Researcher: The target is a PepSY domain-containing protein from Paenibacillus: MEKQAKISKEKSNALALEQVKGTVNQTELEDENGAIVYSVEITNNKKEVTEVKVDAVTGKIVKVEKADASDSDSNQAEDTETADE

The starting nanobody, numbered sequentially rather than by antibody convention, is: QVQLVESGGGLVQPGGSLRLSCAASGSISNIISSGWYRQAPGKQRELVAHINVVGFTNYADSVKGRFTISRDNAKNTVYLQMNSLKPEDTAVYYCNERHMDYNSRTGTWTLGDDSWGQGTQVTVSS

Predicted starting complex, target first:
């Protein structure tokens, strides 16, 4: 497959921040079913996390979804170590 | 710290054309989007045209087909070509740019404040 991203990481951050106000924590390039997207994670001033999927070829916003701040990854500190409730 | 300077306004007859320019200077980096807004006396400022970092545009219904926004990244300048001008287009026109800020301490990008120009008057009168 010779598909390449045509939008830079910096441009995808800009496109996502226009959609959702906040701070970009992480931006990852993903291959989903032959489509290349940037997944831009943004945290707002209320600590709510939103993930913005930006088409890496066109720059269109594909999806905007909120993530739970207690995402199971971040809360998988499941009591084994931190006495987390 | 971006400074925006509009130019190209003036007095024109109905049906005429004008081209507005918005030159950006100062700490110019990491643009998110640019736009033109206008404000007529006694009215709220309204969006006229918007262009994002990949060139997608959006226009107010009242100007579609008559106005064109474009951006020259090499010159850090945004243009508004205004054709078929009407008396209702009379207003002060402002350019706007949004930038994102990089925090080198945390390695993160954050939405910055809007930058606005001082405005340029467009008057369409017979």
């Amino acid at each position: 497959m010779e598909k390449q991203a045509k939008i830079s990481k910096e441009k995808s951050n800009a496109l996502a921040l226009e959609q959702v106000k906040g701070t970009v924590n992480q931006t990852e390039l993903e291959d989903e079913n032959g489509a290349i997207v940037y997944s831009v994670e943004i945290t707002n001033n209320k600590k709510e996390v939103t993930e913005v999927k930006v088409d890496a070829v066109t720059g269109k916003i594909v999806k905007v979804e909120k993530a739970d701040a207690s995402d199971s990854d971040s809360n998988q500190a499941e009591d084994t170590e931190t006495a987390d409730e | 710290q971006v400074q925006l300077v509009e130019s190209g306004g003036g007095l024109v007859q109905p049906g005429g054309s004008l081209r507005l320019s918005c030159a950006a200077s100062g700490s110019i980096s990491n643009i998110i989007s640019s736009g033109w807004y206008r404000q007529a006396p006694g009215k709220q400022r309204e969006l006229v045209a918007h262009i994002n970092v990949v060139g997608f545009t959006n226009y107010a219904d009242s100007v579609k087909g008559r106005f064109t926004i474009s951006r020259d990244n090499a010159k850090n300048t945004v243009y508004l070509q205004m054709n078929s001008l009407k008396p209702e287009d009379t207003a002060v026109y402002y350019c706007n740019e949004r930038h994102m800020d990089y925090n080198s301490r945390t390695g993160t990008w954050t939405l910055g404040d809007d930058s606005w120009g001082q405005g340029t008057q467009v008057t369409v009168s017979s």

Modeller: All structures, and all verdicts on binding, are computed rather than measured.

Researcher: Hypothetically, would T110S and L111T in the binder's CDR3 make binding worse or better?

Modeller: Better, by prediction, so this becomes the working design. T111 keeps leucine's contact with target K21 and backbone pairing with target G22, and adds another hydrogen bond to that backbone. This may outweigh the bond position 110 loses to target T23, though neither mutation is tested alone.

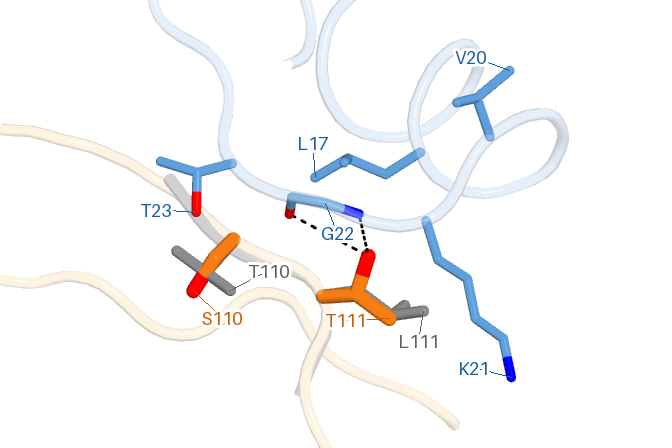
T110S and L111T near target K21, G22 and T23, with old side chains gray, new ones orange and target residues blue. Dashes in these pictures mark polar contacts in a single prediction; the discussion ignores those that don't recur across predictions.

Researcher: Do R98Y and T111V, both in CDR3, make it a better binder?

Modeller: No, a far worse one is predicted, so the working design stands. Valine lacks threonine's hydrogen-bonding hydroxyl, but the binder cannot be placed reliably, so contacts offer no explanation.

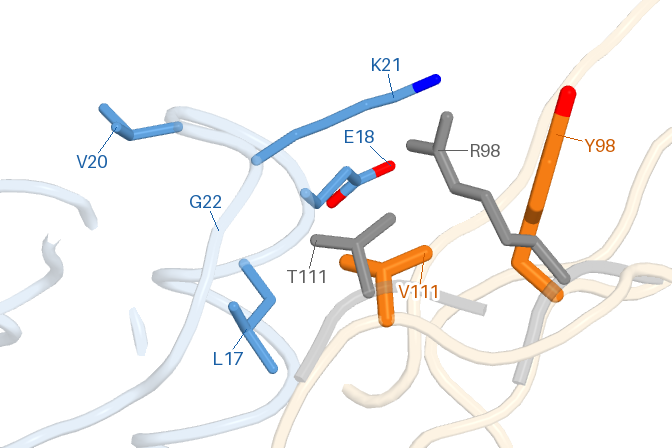
R98Y and T111V near target E18, K21 and G22.

Researcher: True or false: N52I in CDR2 with T108L in CDR3 would boost affinity.

Modeller: False; predicted affinity falls sharply. Binder position 52 still grazes target L15 and E18, and 108 still rests against target T23. Contact with target K11 passes from binder V53 to V54, which hardly explains so large a drop.

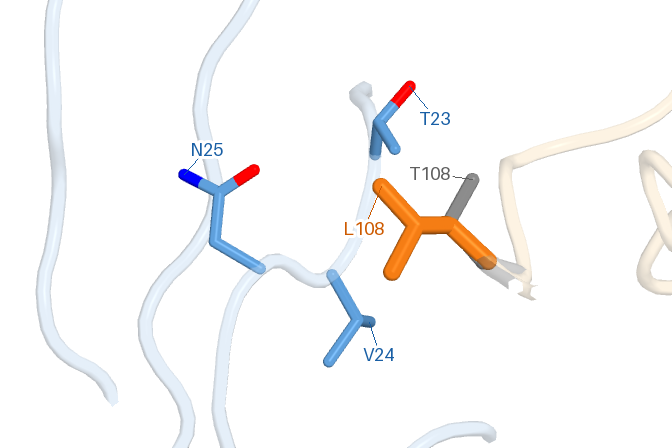
T108L near target T23, V24 and N25.

Researcher: Quick sanity check on N30Y and I31T in CDR1: gain, loss, or wash?

Modeller: A predicted gain, and both join the working design. Y30 lies against target E10, which asparagine only brushed, while T31 gives up a faint contact with target A14. Binder R98 also meets target E18 and escapes the like charge of target K21. Added packing and reduced repulsion may both help.

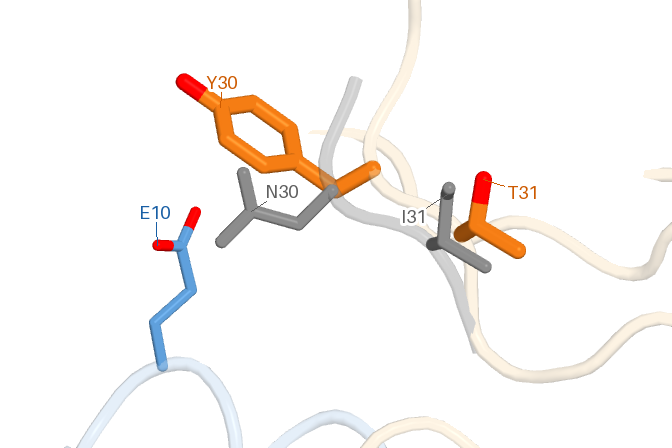
N30Y and I31T near target E10.

Researcher: Would V54E and F56M in CDR2 make binding worse or better?

Modeller: Far worse in the model, so neither stays. E54 keeps target L15, reaches I7 and forms a salt bridge with K11, while M56 touches target G59 as well as K60. However, binder S110 loses a hydrogen bond the working design makes to target T23. Placing a charge against hydrophobic residues, or losing the aromatic ring, may cost more than the bridge returns.

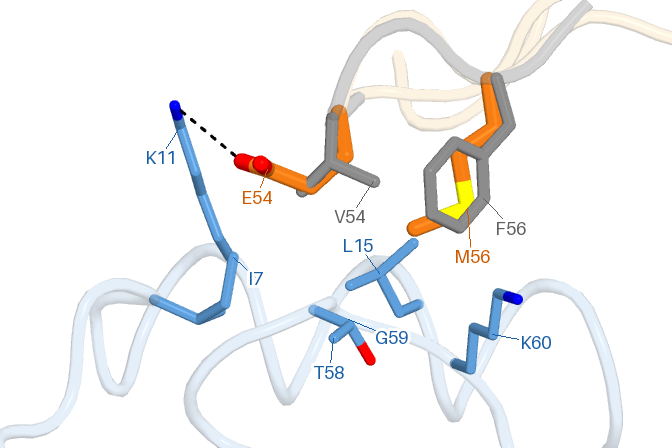
V54E and F56M near target I7, K11, L15 and K60.

Researcher: Do S110H and T111H improve the binder?

Modeller: No, predicted binding is far weaker. The backbone pairing survives and H111 reaches target L17, but the side-chain hydrogen bonds to target T23 and G22 vanish. Small hydroxyl groups probably fit here better than rings.

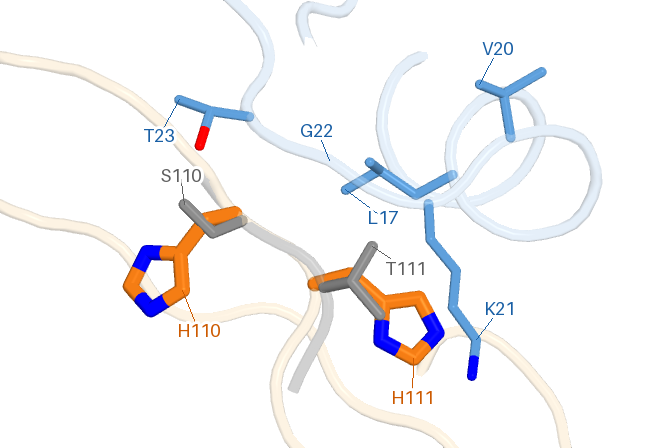
S110H and T111H near target L17, G22 and T23.

Researcher: True or false: S33D in CDR1 with V53A in CDR2 would raise affinity.

Modeller: False; predicted affinity stays about level, and neither is kept. D33 puts negative charge beside target E18, which loses its bond to binder H50. A53 keeps target L15 but releases K11 and A14. Binder Y30 and V54 pick up target K11, perhaps compensating.

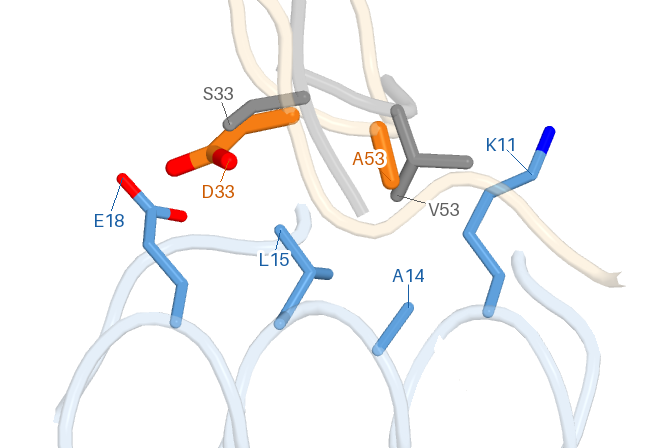
S33D and V53A near target K11, A14, L15 and E18.

Researcher: I32T in CDR1 with R98G: gain, loss, or wash?

Modeller: A computed wash, leaving the working design unchanged. Both positions stop touching target E18, though T32 retains target A14. The arginine side chain therefore looks dispensable, at least in this pairing.

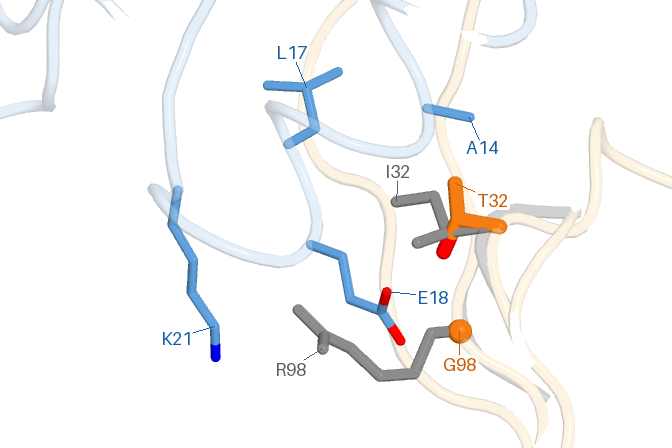
I32T and R98G near target A14, E18 and K21.

Researcher: Hypothetically, would F56M with M100L in CDR3 weaken or strengthen binding?

Modeller: Weaken it greatly, by prediction. M56 still meets target K60, while L100 holds target A14 and L17 but loses N13. Binder Y30 also leaves target E10. Both designs containing F56M fare badly, which casts suspicion on it without isolating it.

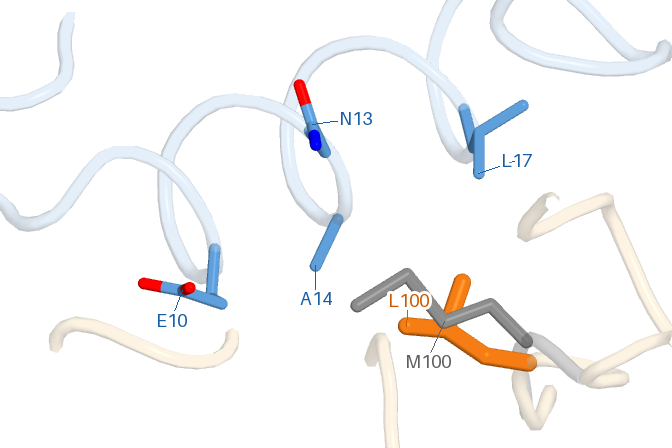
M100L near target E10, N13, A14 and L17.

Researcher: Do T108I and S110N make a better binder?

Modeller: No, it is predicted to be much the same, and neither is adopted. I108 only skims target T23, and N110 touches it without serine's hydrogen bond. A new bond from binder R98 to the backbone of target L17 may offset that.

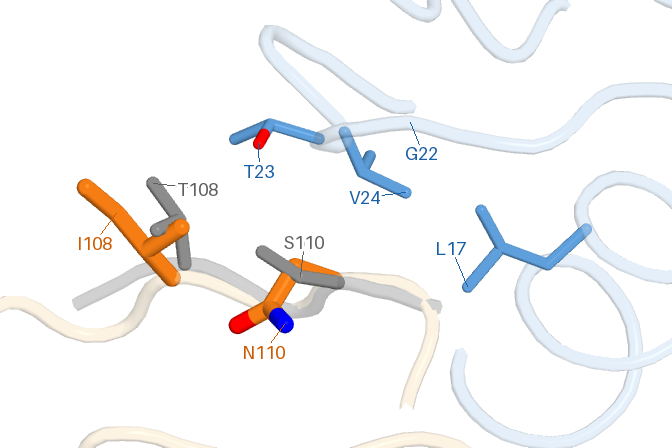
T108I and S110N near target T23 and V24.

Researcher: True or false: V53D with M100Y would boost affinity.

Modeller: False; computed affinity plunges, and no dependable bound arrangement emerges. Binder V53 and M100 together covered target A14, L15 and L17. A charge or a bulky ring may suit that hydrophobic patch poorly, but that is inference.

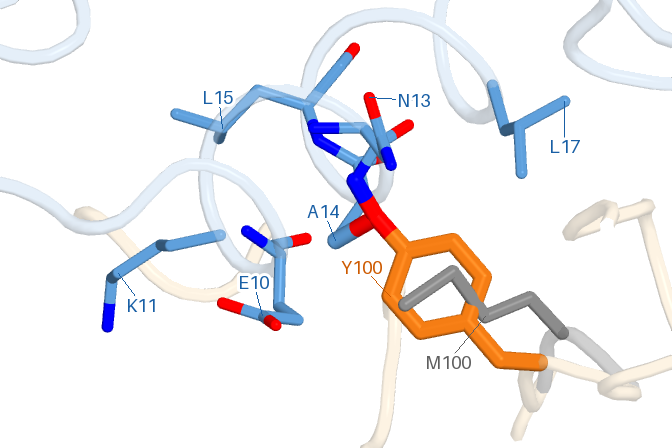
M100Y near target N13, A14 and L17.

Researcher: Quick check on R98K and H99Y in CDR3: gain, loss, or wash?

Modeller: A modelled gain, and both enter the working design. K98 only grazes target E18, where arginine sat more closely, and neither residue at 99 touches the target consistently. The contacts don't explain this improvement.

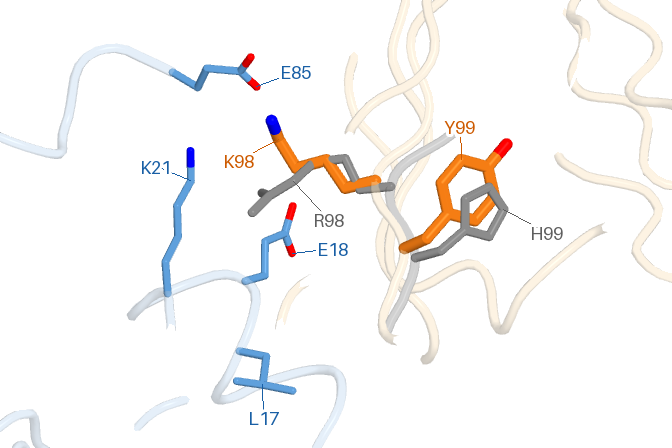
R98K and H99Y with target L17, E18, K21 and E85.

Researcher: Would I32H and V54N leave binding worse or better?

Modeller: Far worse, as predicted, with no trustworthy placement of the binder. I32 covered target A14, L17 and E18, and V54 covered target L15. More polar replacements plausibly weaken that largely hydrophobic contact with the helix.

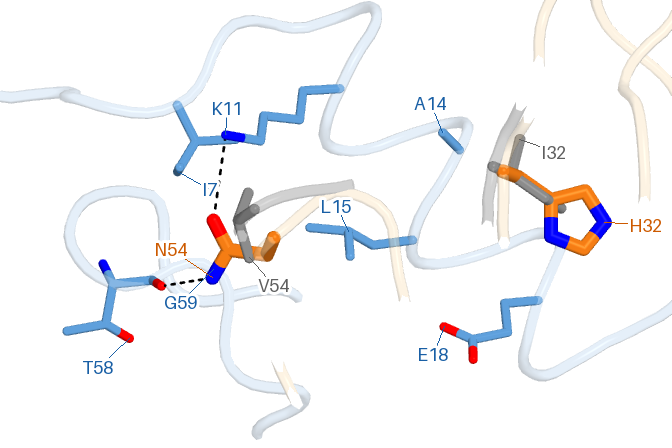
I32H and V54N near target A14, L15 and E18.

Researcher: Do Y30K and N52V make it bind better?

Modeller: No, it is expected to bind worse. K30 forms a salt bridge with target E10 but gives up tyrosine's packing on E10 and A14. V52 still meets target L15, while binder V53 loses target K11. The charge pair may be a poor substitute for a broad ring.

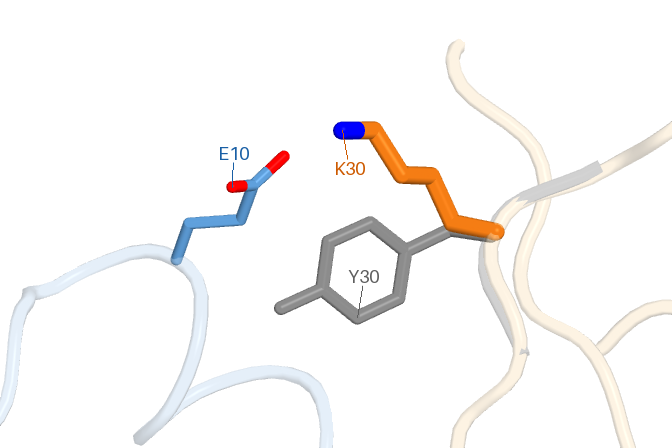
Y30K near target E10, with the old binder overlaid on the new pose.

Researcher: True or false: Y30M with K98R would increase affinity.

Modeller: False; predicted affinity goes down. M30 keeps target E10 but loses A14, and R98 brushes target E18 just as lysine did. Hydrogen bonds from binder S33 to target E18 and binder S110 to target T23 also disappear. Either mutation could be responsible.

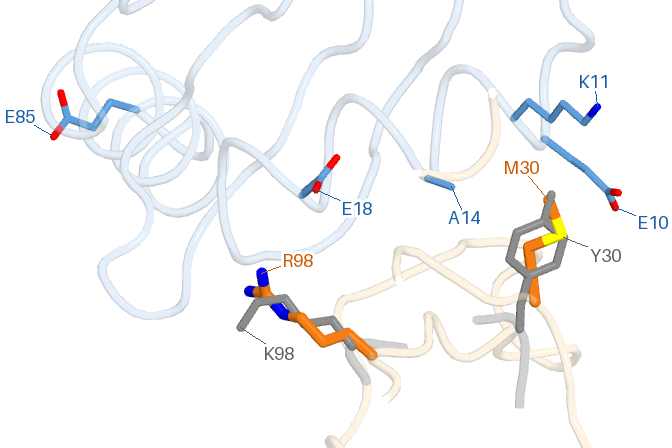
Y30M and K98R near target E10, A14 and E18.

Researcher: N52L with S110R: gain, loss, or wash?

Modeller: A predicted loss. L52 adds contact with target E18, but R110 lacks serine's bond to target T23. As with isoleucine and valine at 52, target K11 switches from binder V53 to V54, hinting that hydrophobic replacements shift CDR2 unfavorably.

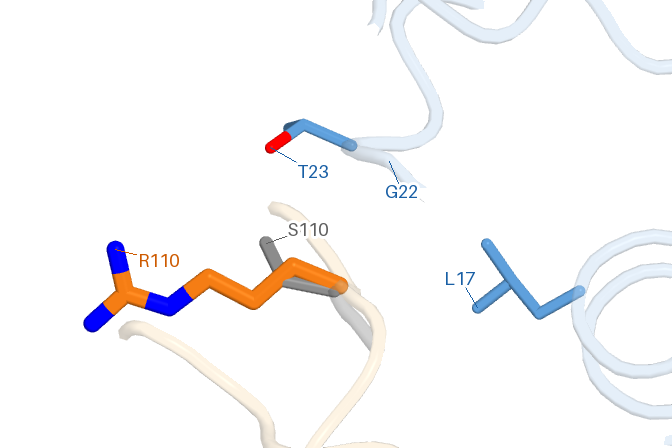
S110R near target L17, G22 and T23.

Researcher: Hypothetically, would W109Y and T111L in CDR3 make binding worse or better?

Modeller: Much worse, computationally. Y109 keeps the backbone bond to target V24 but loses target E10. L111 loses both bonds to target G22, and binder S110 leaves target T23, suggesting that this stretch partly peels away.

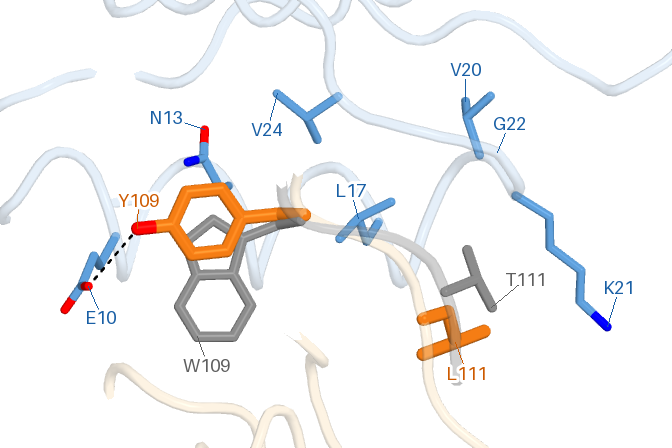
W109Y and T111L near target E10, G22 and V24.

Researcher: Do F56I and T111I make a better binder?

Modeller: No, a worse one by prediction. I56 scarcely reaches target K60, where phenylalanine rested. I111 gains target L17 and keeps the backbone pairing, but has no hydroxyl for the second bond to target G22. Both losses may matter.

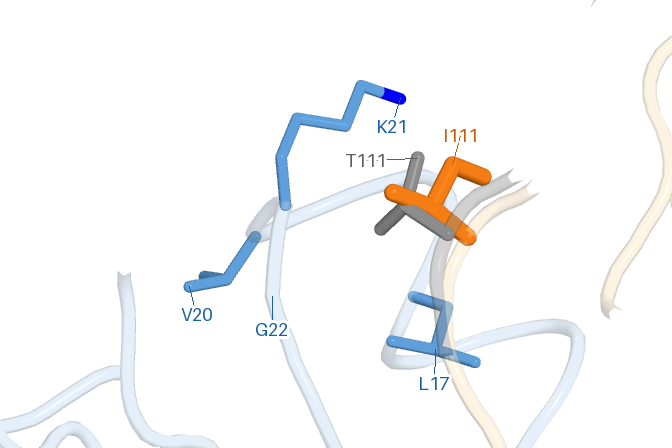
T111I near target L17, K21 and G22.

Researcher: Which design is best overall?

Modeller: The one carrying N30Y, I31T, R98K, H99Y, T110S and L111T, predicted to bind far better than the start, with a confidently modelled interface: QVQLVESGGGLVQPGGSLRLSCAASGSISYTISSGWYRQAPGKQRELVAHINVVGFTNYADSVKGRFTISRDNAKNTVYLQMNSLKPEDTAVYYCNEKYMDYNSRTGTWSTGDDSWGQGTQVTVSS

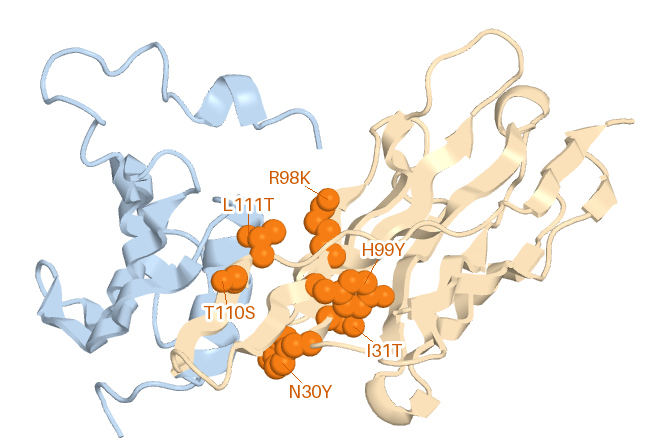
The final complex, with the target pale blue, the binder pale orange and side chains differing from the start as orange spheres.

Researcher: What does this target want from a binder?

Modeller: The predictions favor hydrophobic cover for the target helix from E10 to E18: an aromatic at binder position 30, with I32, V53, V54 and M100. Binder S33 and H50 supply hydrogen bonds to target E18, and the F56 ring rests on target K60.

They also favor backbone pairing of binder W109 and T111 with target V24 and G22, supported by small hydroxyl side chains at 110 and especially 111. Binder K98 and Y99 are favored together, for unclear reasons.

Since mutations come in pairs, individual preferences remain inferences. The predictions argue against hydrophobic residues at binder position 52, polar ones at 54, removing the ring at 30 or 56, and replacing M100 or T111. A new salt bridge alone is no assurance of better predicted binding.